Q: What surface does the binder cover on this DUF2284 domain-containing protein from a Syntrophomonadaceae bacterium?

Target: MWYIYSSGKDKHYLLEVGYRAIDSGEISHNYELVRGWCQEGCDSYGSGGCAPWAPPFSALKLDYPYGVLIFARFFTRYLPPLYARCQIPYVQYRFPDIILTTLFTRLGYQVLDSISGDILFLNSGHCMGCGLATCNYLRGYPYCINPGRRTYAIGATGIEAAKLLQEAFGIKLQWYRGEDQVDSMSKVMGLFCQQRQVQNQILDQMLINLNALNCTHFPIPGQHYQLMVKSLISS

Starting binder: MEEILRKVFKNPNHIKIAVDLMIIVLDDSDEDDEEELLELIEKLAKGENPKEELSELMSRLIFESKSESEAEFILNKYLRRS

A: The binder, an 82-residue minibinder, covers a largely nonpolar patch including the target's Tyr83, Ile88, Tyr90, Phe95 and Ile98, with charge from Lys11 and Arg94. All structures and binding effects here are computed, not measured, and may be mistaken.

Q: With that binder as the baseline, what about methionine in place of both Glu70 and Phe73?

A: Binding is predicted to stay about the same. Both positions still touch the target's Leu132, which seems undemanding about its partners. The baseline stays.

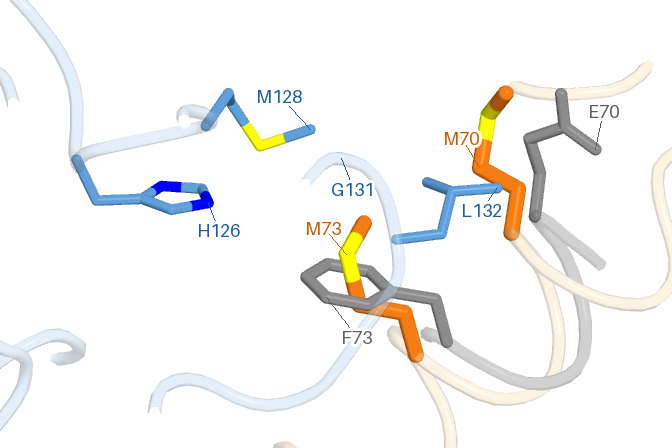
Methionine in place of Glu70 and Phe73 near the target's Met128 and Leu132, with old side chains gray, new ones orange and target residues blue. Each close-up shows one of several predicted models, with close polar atoms joined by dashes; the discussion ignores those that don't recur across predictions.

Q: Isoleucine in place of Glu42?

A: This is predicted to diminish binding. Both side chains lie against the target's Cys86 and Ile88, but isoleucine cannot make glutamate's hydrogen bond to the Gln87 backbone, which probably explains the loss.

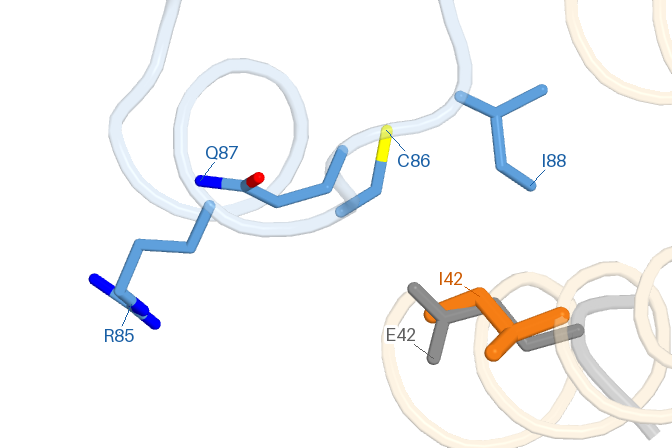
Isoleucine in place of Glu42, beside the target's Cys86, Gln87 and Ile88.

Q: Alanine in place of Leu38?

A: The mutation is predicted to diminish binding sharply, and no reliable bound structure emerges. Leucine nestles against the target's Leu82 and Tyr83; alanine is presumably too short to fill that space.

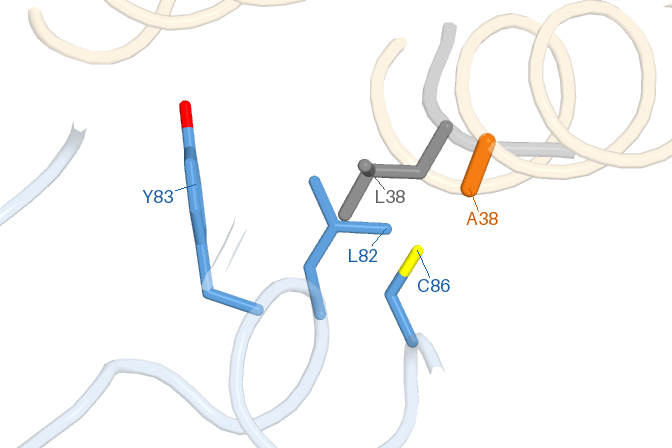
Alanine in place of Leu38, with the target's Leu82, Tyr83 and Cys86.

Q: Leucine in place of Asp20, with isoleucine in place of Leu26?

A: The pair is predicted to diminish binding greatly, leaving the placement uncertain. Leucine cannot reproduce aspartate's hydrogen bond to the target's Tyr90 or salt bridge with Arg94. Isoleucine, branched near the backbone, may fit the target's Tyr83 and Phe95 less well. Either could be responsible.

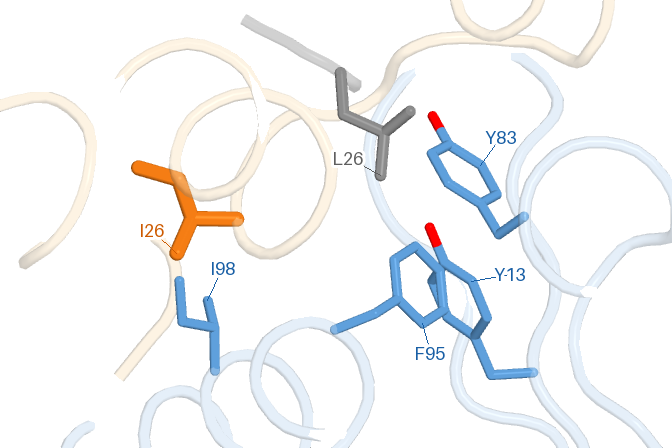
Isoleucine in place of Leu26, overlaid on the baseline's pose near the target's Tyr83 and Phe95.

Q: Tryptophan in place of Lys16?

A: Here the mutation is predicted to diminish binding. Tryptophan leans on the target's Tyr90 as lysine does, gaining no partner, while the binder's Ile41 leaves the target's Ile88. The bulk may nudge the binder aside.

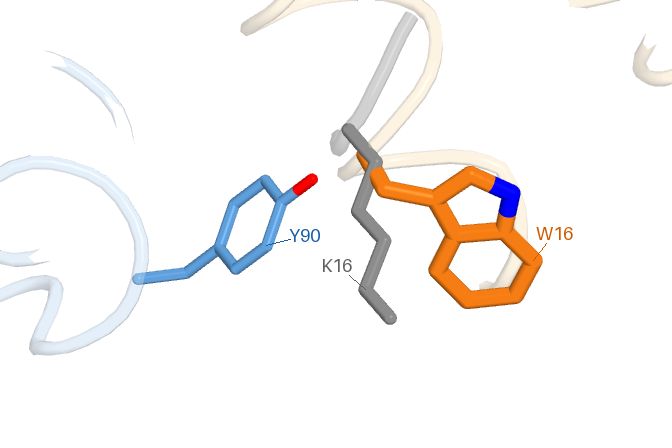
Tryptophan in place of Lys16, beside the target's Tyr90.

Q: Histidine in place of Arg81?

A: Predicted binding hardly changes. Arginine hydrogen-bonds to the backbone of the target's Asp43, whereas histidine only grazes that residue, so the bond looks dispensable.

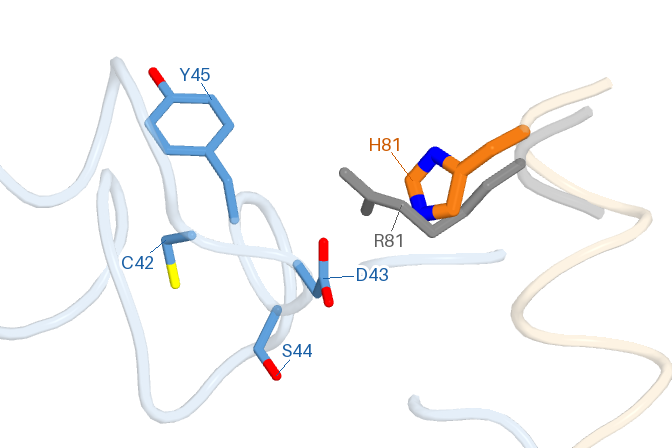
Histidine in place of Arg81, near the target's Asp43.

Q: Glutamate in place of Asp27, plus isoleucine in place of Ala45?

A: Together they are predicted to diminish binding. Glutamate keeps a hydrogen bond to the target's Ser7 and adds one to Tyr13, while isoleucine, like alanine, touches the target's Ile88. The binder's Glu42 and Arg81 lose some packing, but no clear culprit appears.

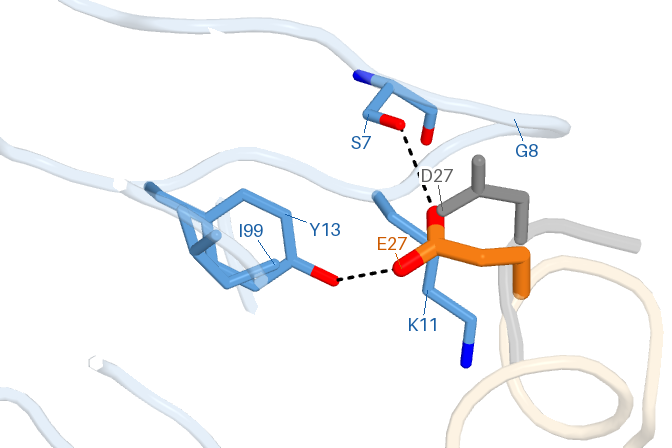
Glutamate in place of Asp27, near the target's Ser7, Lys11 and Tyr13.

Q: Arginine in place of Glu70?

A: Binding is predicted to hold steady. Contact with the target's Leu132 survives the charge reversal, suggesting that charge matters little here in this pose.

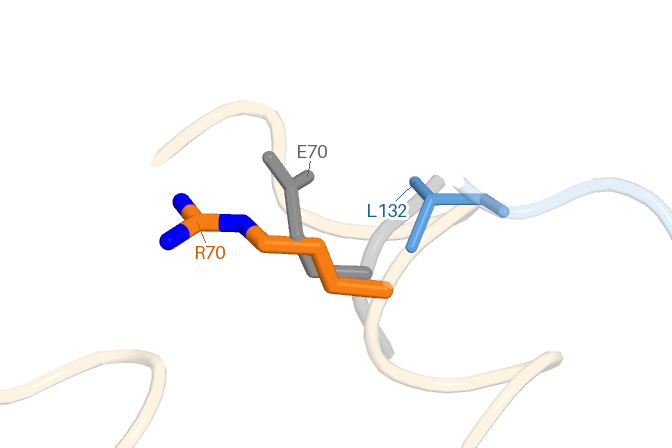
Arginine in place of Glu70, beside the target's Leu132.

Q: Aspartate in place of Glu70?

A: The prediction is essentially unchanged. The shorter acid still reaches the target's Leu132, so length also seems unimportant.

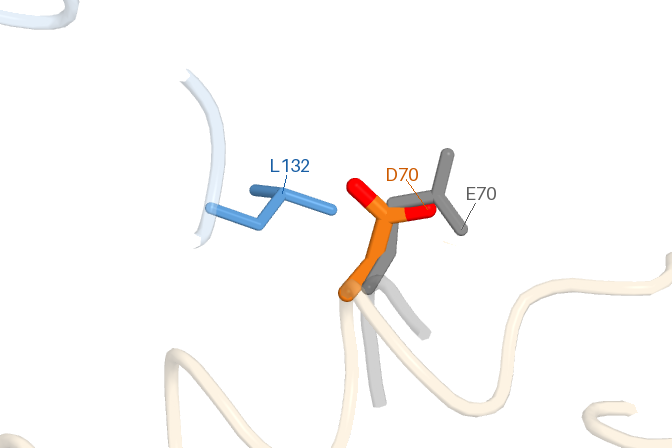
Aspartate in place of Glu70, beside the target's Leu132.

Q: Tryptophan in place of Leu26, with isoleucine in place of Glu70?

A: This variant is predicted to bind about as well as the baseline. Tryptophan adds the target's Lys11 and Pro80 to leucine's partners, Tyr83 and Phe95, and isoleucine keeps the target's Leu132. The binder's Leu38 and Ile41 each lose a contact, perhaps offsetting the gains.

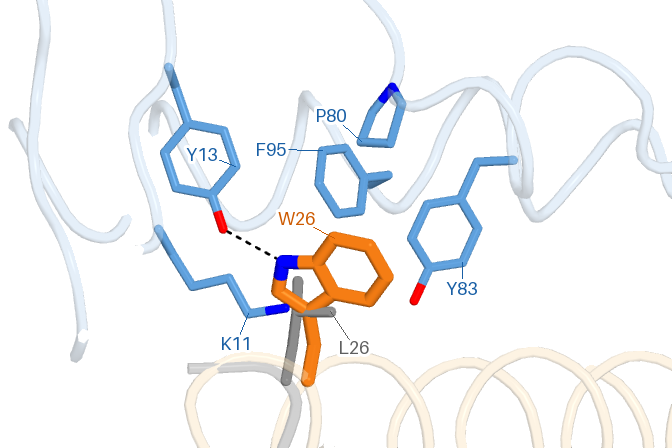
Tryptophan in place of Leu26, among the target's Lys11, Pro80, Tyr83 and Phe95.

Q: And tryptophan in place of Leu26 alone?

A: Alone, it is predicted to diminish binding, despite the same packing and a new hydrogen bond to the target's Tyr13. The binder's Ile70 may compensate in the paired variant, though the contacts do not show how. The starting binder remains the baseline.

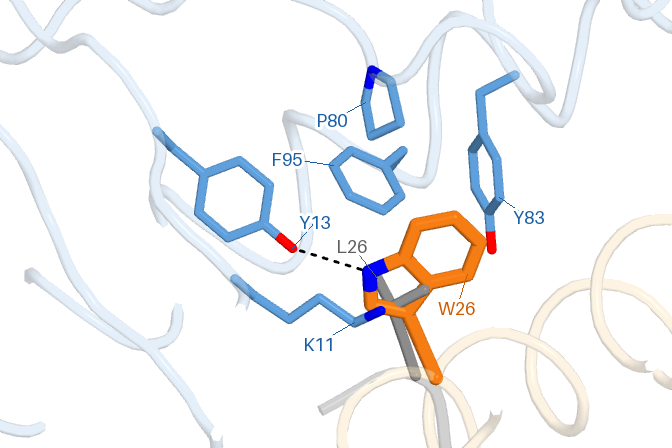
Tryptophan in place of Leu26, with the target's Tyr13, Tyr83 and Phe95.

Q: Glutamine in place of Asp27, with phenylalanine in place of Ser67?

A: These are predicted to boost binding greatly, and the variant becomes the baseline. Serine, in a binder loop, has no lasting contact, whereas phenylalanine settles against the target's Ser7, Thr102 and Arg106. Position 27 now makes backbone hydrogen bonds with the target's Ser7 and Gly8 and reaches Ile99. Burying a ring and removing a charge near nonpolar surface could both help, but the pose also shifts, and neither mutation can be credited separately.

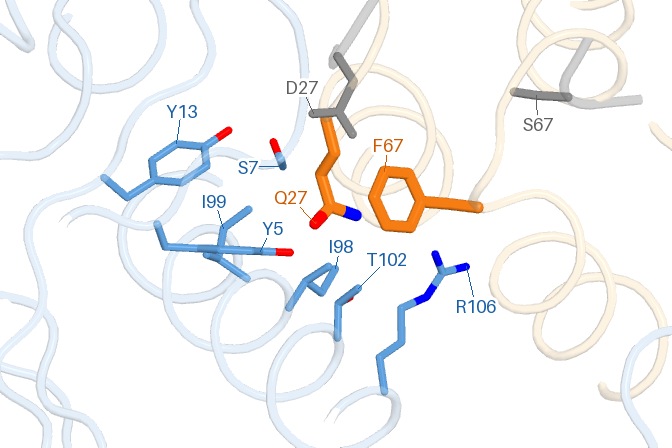
Glutamine in place of Asp27 and phenylalanine in place of Ser67, near the target's Ser7, Ile99, Thr102 and Arg106.

Q: Isoleucine in place of Gln27, with valine in place of Arg80?

A: The combination is predicted to diminish binding substantially. Isoleucine gains the target's Tyr13, Phe95 and Ile98 but drops the backbone bond with Gly8. Valine meets the target's Thr134 and Leu138, the latter only brushed by arginine. Meanwhile the binder's Val19 loses the target's Ile88 and Val91, so new packing may come at the expense of the central fit.

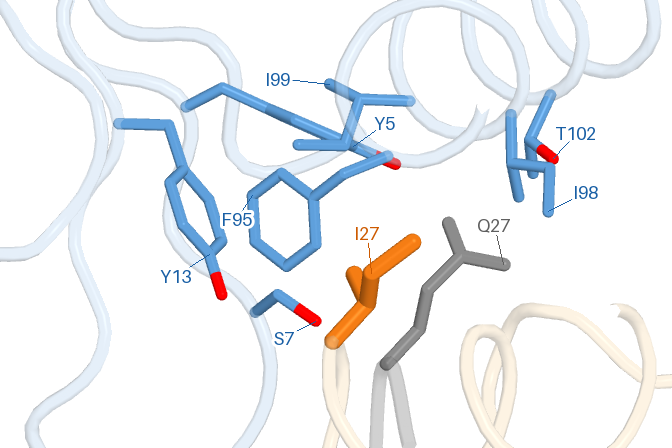
Isoleucine in place of Gln27, among the target's Ser7, Tyr13, Phe95 and Ile98.

Q: Tyrosine in place of Ile41?

A: Tyrosine is predicted to diminish binding markedly. It presses on the target's Ile88, which isoleucine scarcely reaches in this pose, but the binder's Val19 loses that same partner. The ring may crowd the site.

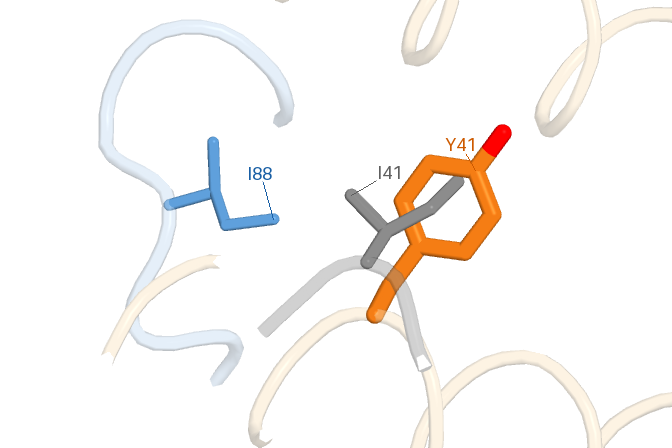
Tyrosine in place of Ile41, beside the target's Ile88.

Q: Lysine in place of Phe73?

A: This is predicted to diminish binding steeply. In the shifted pose, phenylalanine rests on the target's His126 and Met128; lysine keeps only Met128. Since methionine is tolerated in the earlier pose, the position may need nonpolar bulk rather than a ring specifically.

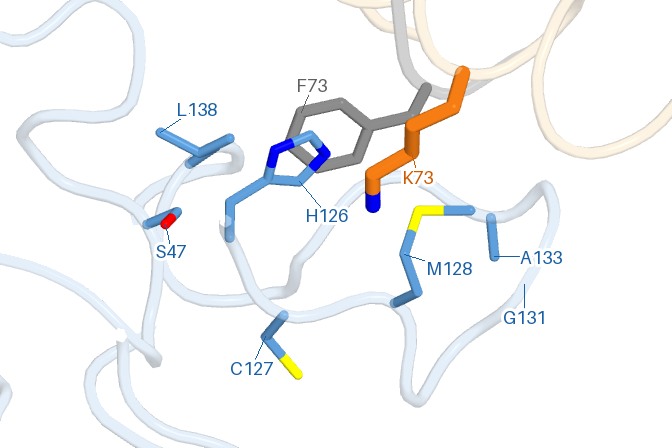
Lysine in place of Phe73, near the target's His126 and Met128.

Q: Aspartate in place of Glu31, along with lysine in place of Phe73?

A: The variant is predicted to diminish binding heavily. Aspartate forms a salt bridge with the target's Lys11, where glutamate has no regular partner. Lysine hydrogen-bonds to the target's Gly131 backbone but again misses His126. Given its effect alone, lysine is the likely cause.

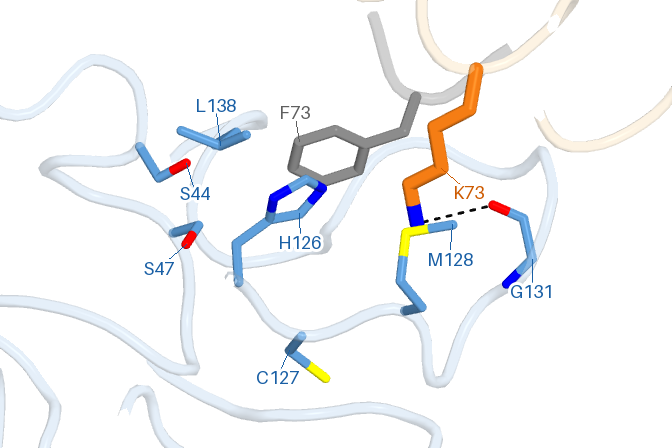
Lysine in place of Phe73, with the target's His126, Met128 and Gly131.

Q: Glutamate in place of Lys77?

A: It is predicted to boost binding and is carried forward. Lysine just skims the target's Asp43 and Ser44, and glutamate has no persistent contact, so the gain looks indirect. Elsewhere, the binder's Glu35 gains a salt bridge with the target's Arg85, and the binder's Ser29 a backbone hydrogen bond to the target's Lys11. Extra negative charge may suit the target's basic residues.

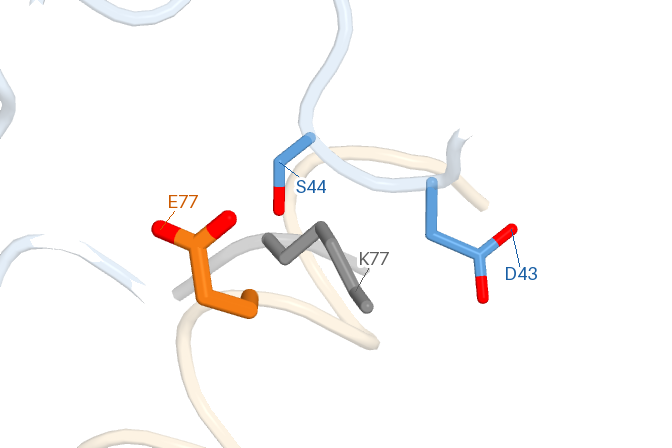
Glutamate in place of Lys77, near the target's Asp43 and Ser44.

Q: Which design is best overall?

A: The one carrying Gln27, Phe67 and Glu77, which is predicted to bind far better than the start, with a confidently modelled interface.

Final binder: MEEILRKVFKNPNHIKIAVDLMIIVLQDSDEDDEEELLELIEKLAKGENPKEELSELMSRLIFESKFESEAEFILNEYLRRS

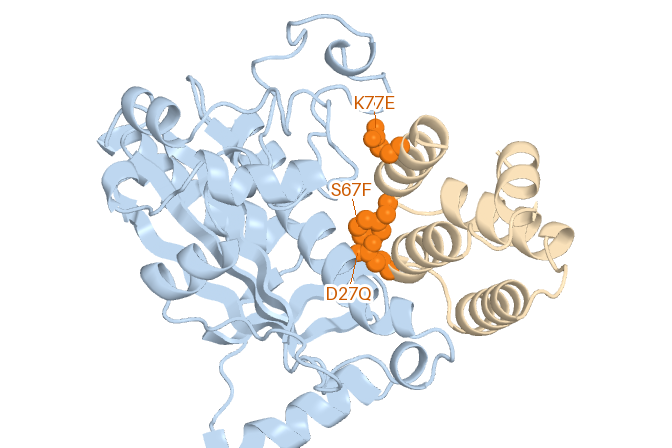
The final complex, with the target pale blue, the binder pale orange and the mutated side chains as orange spheres.

Q: What does this target want from a binder?

A: The predictions favor a core of medium-sized nonpolar side chains: the binder's Val19, Ile23, Leu26 and Leu38, covering the target's Leu82, Tyr83, Ile88, Val91 and Phe95. Around it, they favor keeping the binder's Asp20 for the target's Tyr90 and Arg94, and the binder's Glu42 for the target's Gln87 backbone. They also favor the binder's Gln27 and Phe67 together beside the target's Ser7, nonpolar bulk at binder position 73 against the target's His126 and Met128, and glutamate at binder position 77.

On the binder, they argue against alanine at 38, isoleucine at 42, lysine at 73, and large aromatics at 16, 41 or, as a lone mutation, 26. Positions 70 and 81 look tolerant in the starting pose, although the binder's Glu70 forms a salt bridge with the target's Arg106 in the final one.